# Designing a nanobody against an Asgard zinc beta-ribbon protein

The nanobody covers a mostly helical surface of the PF0610-like rubredoxin-like zinc beta-ribbon domain-containing protein from the Asgard group. A charged and polar helix face lies beside a small hydrophobic patch, bordered by the end of another helix.

Target sequence: MSDLEEEKTWETRKERLINLLINKGAVIDLRTSLREMEYSNKKTLIHDIKSIAMTLKNKGITLTVYPPRCIACGFIFQQTIQSLKIPSKCPKCREQRIEWPSITIKKRKQK

Starting nanobody: DVQLQASGGGSVQAGGSLRLSCVASQNVSSFFSTGWYRQVPGSQRERVALIINGLTFYAGSVEGRFTISRDNAKNSIYLQMNNLKPEDSAVYYCRALSYGVYWGQGTQVTVSS

Folding the sequences together gives this model.
């Protein structure tokens, strides 16, 4: 697989994610994004989100993480953008029913 | 579908300026992103500049020299190219991202030393 093919593919997906975050102020659900943006794996999606976070930070825009949560027991996987991951198992109850993280932008002050 | 018409290319001496225009058949404010790409024969098409909801992004090689802008009333996207270098010689394409990816026809920019 050539780096150029990956570059073209990630370019379009990153543009769509940035547009969703900025134009609509939407909460980006990582599970939905993996499926609908046709990512091949979680690592690539997480890499793109961290890249987008850096790009937007340079423009004065900060992203917020809604952390993963165990659906069985309610355990919260506290995370930042830098520590973003999609856990497979709860450390408290050991169930594999994990609600994936979501991201959104902090609202800008409007004057 | 979406049609894009690029214009404004030409020949210019190094250090000169050109302004590229791209007219869209639809309201440019409805696109997810718009931008300019360029291609030298034998090379892959490269991104030069993008607009995503008012945010602008540039390739490092053109930052500070090129400015992308949008005029919603004229359904147009512009690329102002200042302090042109021979390395900027290429065919320039405007591009829109909506539900699909749409390309304009190329416009040739030739910078002579």
């Amino acid at each position: 697989m050539s780096d150029l093919e990956e570059e073209k593919t990630w370019e379009t997906r990153k543009e769509r994610l940035i547009n969703l975050l900025i134009n609509k102020g939407a909460v980006i659900d990582l599970r939905t994004s993996l499926r609908e943006m046709e990512y091949s794996n979680k690592k690539t999606l997480i890499h793109d989100i961290k890249s987008i976070a850096m790009t937007l930070k340079n423009k004065g825009i900060t992203l917020t993480v809604y952390p993963p949560r165990c659906i069985a027991c309610g355990f919260i996987f506290q995370q930042t953008i830098q520590s973003l991951k999609i856990p497979s198992k709860c450390p408290k109850c050991r169930e594999q029913r994990i609600e994936w993280p979501s991201i959104t932008i902090k609202k800008r002050k409007q004057k | 579908d979406v049609q894009l018409q690029a214009s404004g290319g030409g020949s210019v001496q190094a250090g000169g300026s050109l302004r590229l225009s791209c007219v869209a058949s639809q309201n440019v404010s409805s696109f997810f992103s718009t931008g300019w790409y360029r291609q030298v024969p034998g090379s892959q098409r490269e991104r030069v500049a993008l607009i995503i909801n008012g945010l602008t992004f540039y390739a490092g090689s053109v930052e500070g020299r090129f400015t992308i802008s949008r005029d919603n009333a004229k359904n147009s996207i512009y690329l102002q190219m200042n302090n042109l270098k021979p390395e900027d010689s290429a065919v320039y394409y405007c591009r829109a991202l909506s539900y699909g990816v749409y390309w304009g026809q190329g416009t040739q920019v030739t910078v002579s030393s």

Numbering runs sequentially along each chain, without an antibody scheme. The target's main helix presents E11, T12, E15, R16 and N19, with N23 just beyond it. Its I18, I22 and I61 supply the hydrophobic surface, alongside T55 and K59.

All structures and outcomes here are computed predictions, plausible but untested by experiment. Each candidate is built on and compared with the template, meaning the best design so far.

## R95→L + G100→R

R95→L + G100→R, both in CDR3, is strongly disfavored by the calculation. Binder R95 forms a salt bridge with target E15 and a hydrogen bond with T12, while G100 only grazes target R16. The candidate has no reliable pose. Leucine cannot replace those polar bonds, and the new arginine may repel R16.

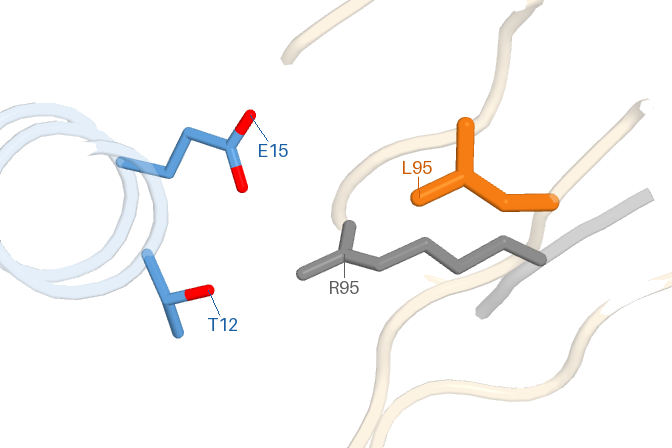
R95→L beside target T12 and E15, with the old side chain gray, the new one orange and target residues blue. These views use one predicted model apiece and draw its polar contacts as dashes; some don't hold up in repeat predictions, and the text doesn't count them.

## S33→D + L55→W

With S33→D + L55→W, computed binding goes down sharply. In the template, S33 in CDR1 hydrogen-bonds to target E15, and L55 in CDR2 rests against target I22 and I61. No convincing complex forms, possibly because aspartate faces another acid or tryptophan overfills the hydrophobic patch.

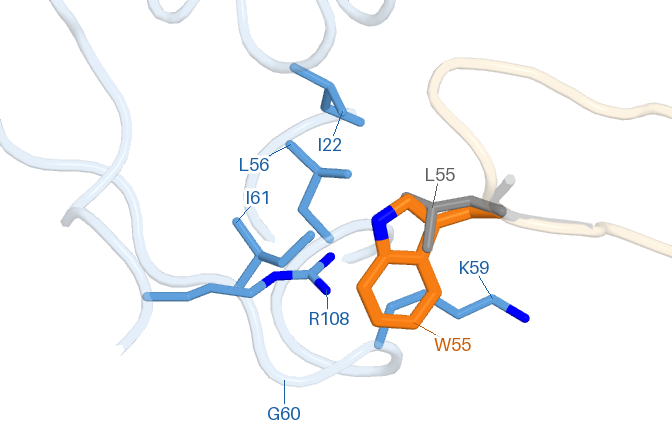
L55→W overlaid on the template pose, near target I22, K59 and I61.

## F32→V + F57→Y

The F32→V + F57→Y candidate underperforms badly in silico. F32 in CDR1 originally lies against target N19, and F57 in CDR2 against target T55 and K59. The new contacts are uncertain, but valine may fall short of N19, or the tyrosine hydroxyl may fit poorly.

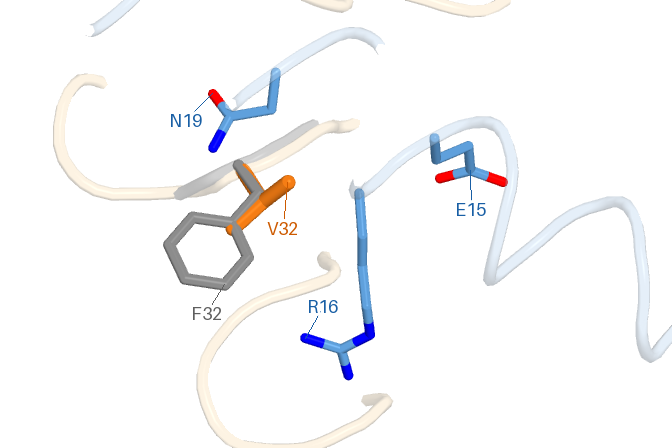
F32→V overlaid on the template pose, with target E15, R16 and N19.

## F32→W + L55→R

Predicted binding is greatly reduced by F32→W + L55→R. The replaced residues cover target N19 and the I22/I61 patch, respectively, and the model cannot place the candidate with confidence. Tryptophan may crowd the helix, while arginine brings a charge to a surface better suited to hydrocarbon.

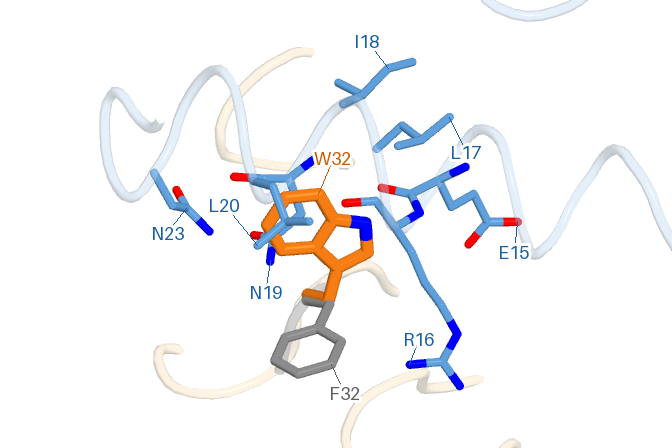
F32→W overlaid on the template pose, near target R16, N19 and L20.

## F32→S + L55→A

F32→S + L55→A is predicted to be very harmful. Both substitutions shrink side chains that meet the target, at N19 and at I22 and I61, and no dependable pose remains. Lost packing is a reasonable inference, though either position could be responsible.

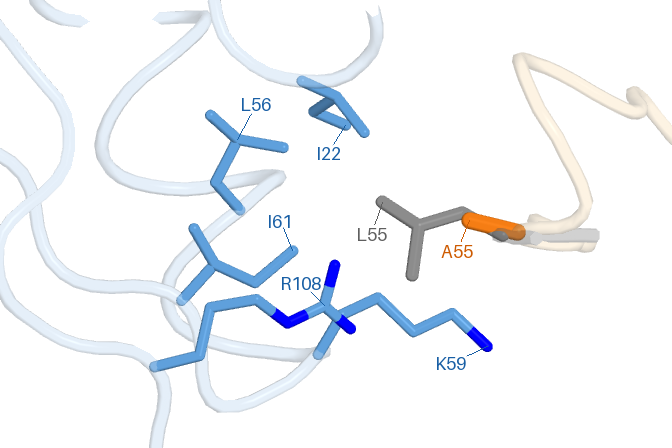
L55→A beside target I22, K59 and I61.

## I52→R + L97→N

The calculation heavily disfavors I52→R + L97→N. I52 in CDR2 sits against target E15, I18 and N19, while L97 in CDR3 covers target T12, E15 and R16. Even charged residues offer carbon surfaces for such packing. The candidate's placement is unresolved, and its polar side chains probably suit those surfaces less well.

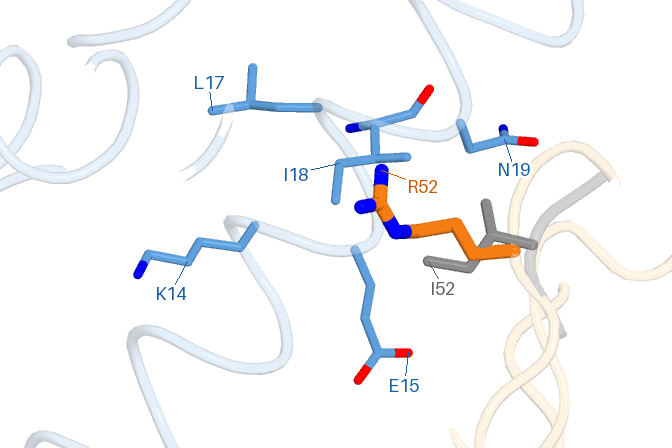
I52→R overlaid on the template pose, near target E15, I18 and N19.

## S33→D + N53→D

S33→D + N53→D sends computed binding far down. The template's S33 hydrogen-bonds to target E15, and N53 in CDR2 touches target I22 and hydrogen-bonds to N23. No trustworthy arrangement emerges. Charged aspartate side chains cannot donate hydrogen bonds, and repulsion from E15 may add to the cost.

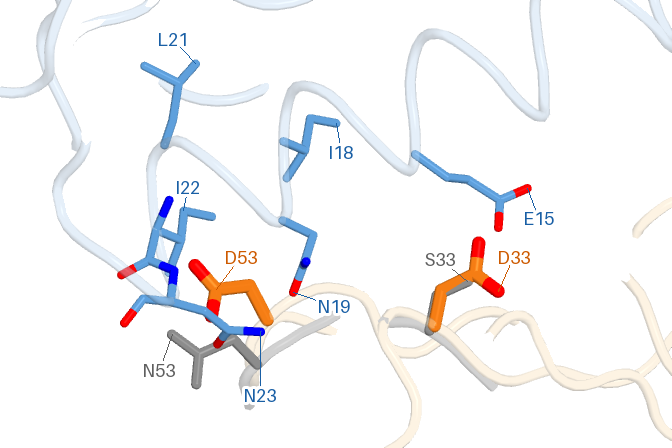
S33→D + N53→D overlaid on the template pose, with target E15, N19, I22 and N23.

## F32→Y + T34→A

Predicted binding is improved by F32→Y + T34→A in CDR1, and this candidate becomes the template. Where F32 meets only target N19, Y32 lies against both R16 and N19 and makes a backbone hydrogen bond to N19. Binder S33 also gains packing against target E15.

Position 34 has no stable target contact before or after, so any effect there is probably indirect. The pair may seat the loop better, but neither substitution can be credited alone.

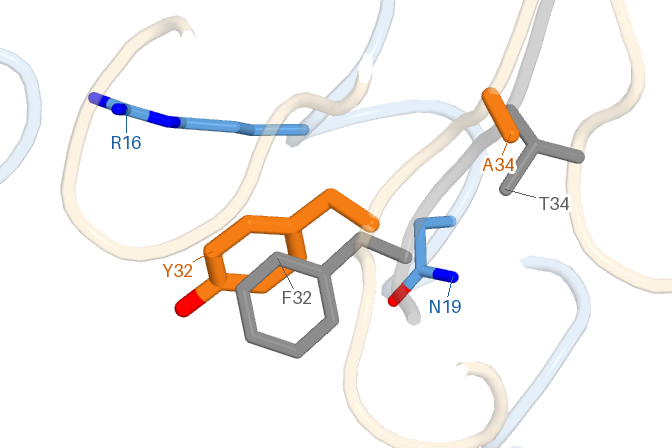
F32→Y + T34→A with target R16 and N19.

## S33→Y + F57→Y

S33→Y + F57→Y underperforms the new template by a wide margin in silico. S33 both touches and hydrogen-bonds to target E15, while F57 leans on target T55 and K59. The candidate finds no clear binding mode. A ring may not fit in the serine's space, and the extra hydroxyl at 57 remains suspect.

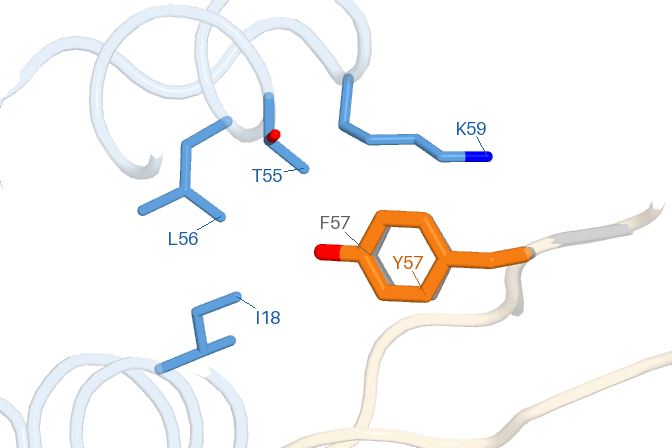
F57→Y overlaid on the template pose, near target I18, T55 and K59.

## F57→L + R95→L

With F57→L + R95→L, predicted binding is severely reduced. The substitutions remove the ring lying against target T55 and K59 and the arginine paired with target E15, leaving the pose uncertain. Both candidates carrying R95→L fare poorly, which suggests that the salt bridge matters.

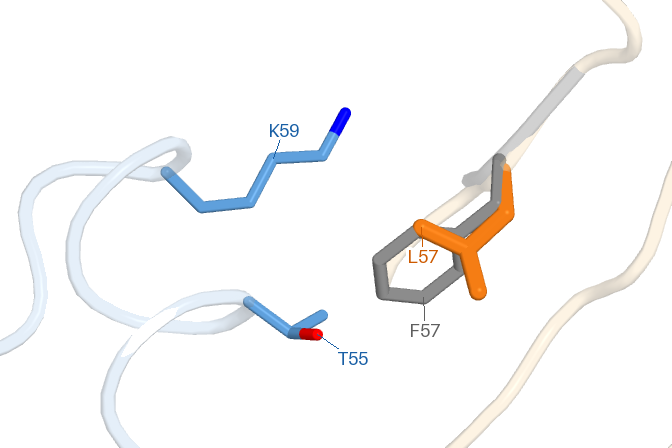
F57→L overlaid on the template pose, beside target T55 and K59.

## S33→I + L50→Y

S33→I + L50→Y is strongly disfavored by the calculation. Binder S33 and CDR2 residue L50 both contact target E15, and the model offers no firm placement once they are enlarged. Crowding around the glutamate is a likely cause, and isoleucine also lacks serine's hydrogen-bonding hydroxyl.

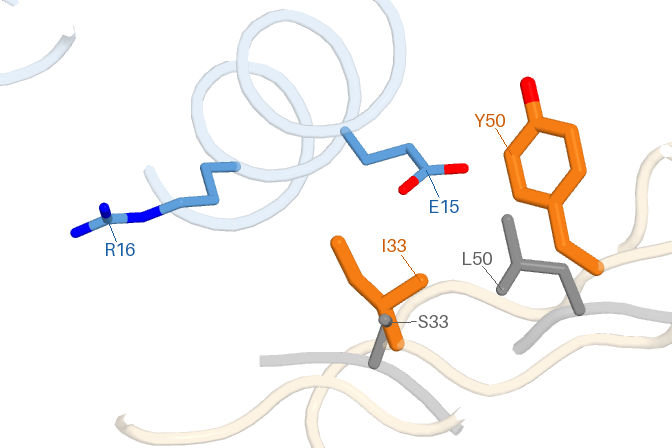
S33→I + L50→Y with target E15 and R16.

## N53→K + Y99→R

N53→K + Y99→R outperforms the template in silico, and both substitutions are carried forward. In the outgoing template, N53 touches target I22 and N23 without its initial hydrogen bond. K53 hydrogen-bonds to target N19 and N23 while lying along N19 and I22. Lysine plausibly suits this spot by combining a carbon stem with a donor tip.

In CDR3, R99 keeps the backbone hydrogen bond that Y99 makes to target R16. The contact changes point toward K53, but a contribution from R99 cannot be excluded.

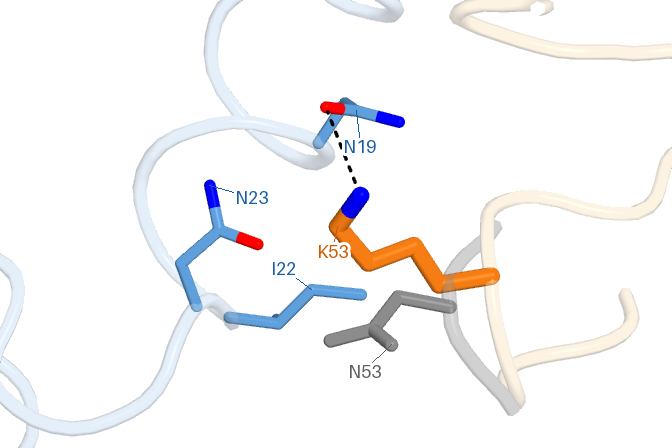
N53→K beside target N19, I22 and N23.

## I52→E + L97→R

Computed binding drops steeply with I52→E + L97→R. The original hydrophobic pair spans target T12, E15, R16, I18 and N19, whereas the charged pair yields no credible complex. Besides disturbing packing, E52 may repel target E15, and R97 may repel target R16.

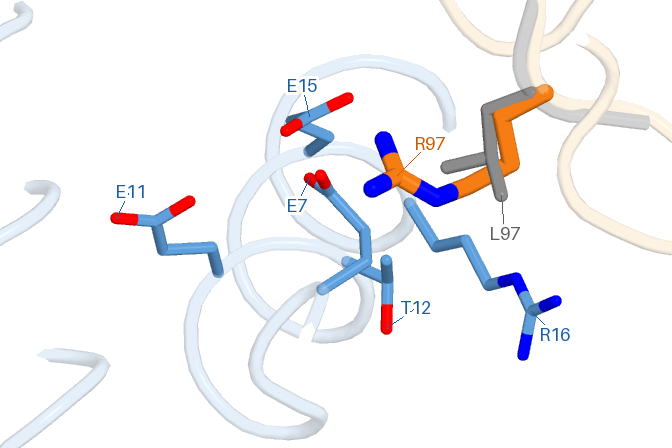
L97→R overlaid on the template pose, near target T12, E15 and R16.

## Y32→E + L97→H

Y32→E + L97→H is predicted to be highly harmful. It removes the ring covering target R16 and N19 and the leucine covering target T12, E15 and R16. The replacements cannot be located reliably, but neither glutamate nor the flat, polar histidine seems likely to reproduce that fit.

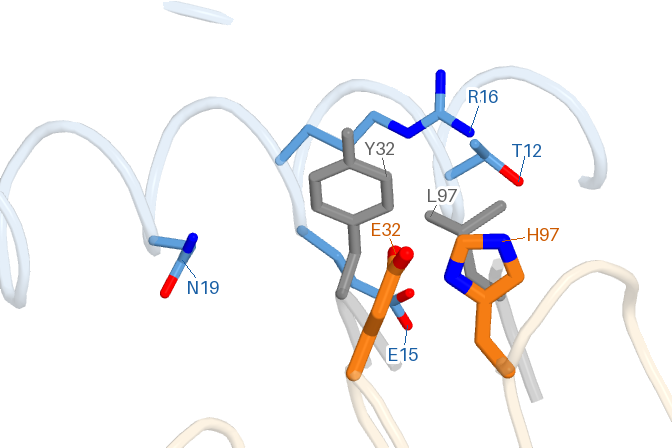
Y32→E + L97→H with target T12, E15, R16 and N19.

## Y32→F + L97→T

Predicted binding is reduced by Y32→F + L97→T, though less drastically. F32 retains the tyrosine's contacts with target R16 and N19, including the backbone hydrogen bond, so these apparently do not need the hydroxyl. T97, however, only brushes target E15, giving up leucine's packing across T12, E15 and R16.

Binder R99 also loses its backbone bond to target R16, while R95 regains a hydrogen bond to target T12. The shorter side chain at 97 is the likelier cause of the decline.

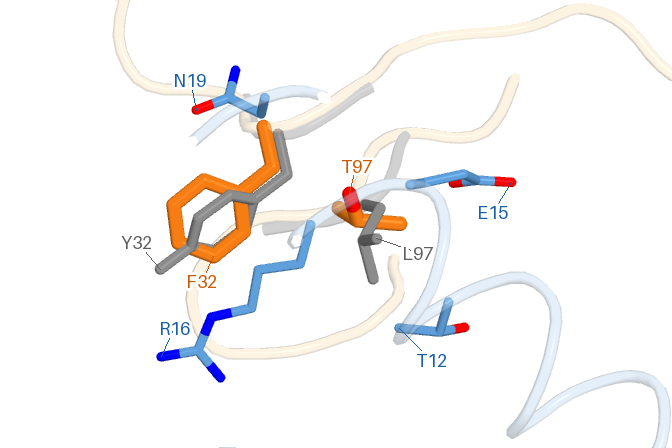
Y32→F + L97→T with target T12, E15, R16 and N19.

## S98→T + V101→G

S98→T + V101→G in CDR3 greatly underperforms in silico. Position 98 skims target R16 as either residue. G101 loses valine's contact with target E7, and the unchanged L97 loses its packing against target R16. Glycine may loosen the loop, although these modest contact changes do not fully explain so large a drop.

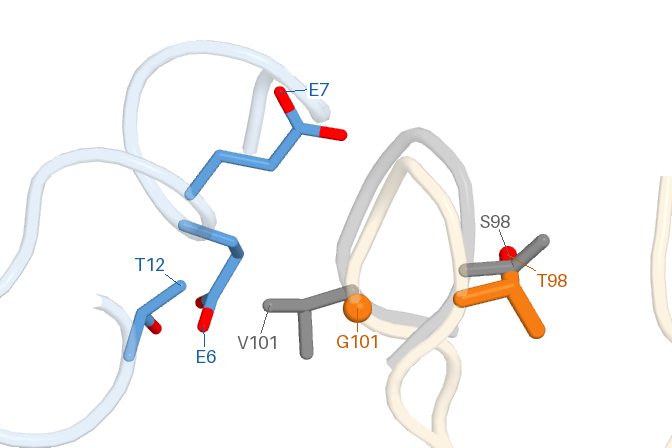
S98→T + V101→G with target E6, E7 and T12.

## The resulting design

The best design carries F32→Y + T34→A + N53→K + Y99→R. The calculation strongly favors it over the starting nanobody, with moderate confidence in its modelled interface.

Final sequence: DVQLQASGGGSVQAGGSLRLSCVASQNVSSFYSAGWYRQVPGSQRERVALIIKGLTFYAGSVEGRFTISRDNAKNSIYLQMNNLKPEDSAVYYCRALSRGVYWGQGTQVTVSS

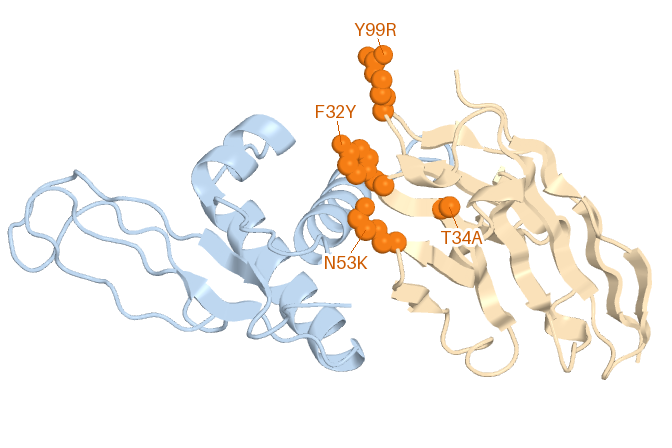
The whole final complex, with the target pale blue, the binder pale orange and side chains that differ from the start as orange spheres.

## What this target wants from a binder

Because substitutions come in pairs, preferences at single positions are inferences. The predictions favor surrounding target E15 with a small hydrogen-bond donor at binder 33, salt-bridging arginines at 47 and 95, and aliphatic side chains at 50, 52 and 97. In the final model, R47 also pairs with target E11, and R95 with target E7.

Farther along the helix, they favor tyrosine or possibly phenylalanine at 32 against target R16 and N19, and lysine at 53 reaching target N19 and N23, accompanied by binder A34 and R99. At the edges, they favor keeping L55 on target I22 and I61, F57 on target T55 and K59, and V101 on target E7. Binder positions 56 and 99 add backbone hydrogen bonds.

The predictions argue against acids or added bulk beside target E15, polar or charged replacements at binder 52 and 97, small, acidic or oversized residues at 32, resizing L55, and giving up F57, R95 or V101.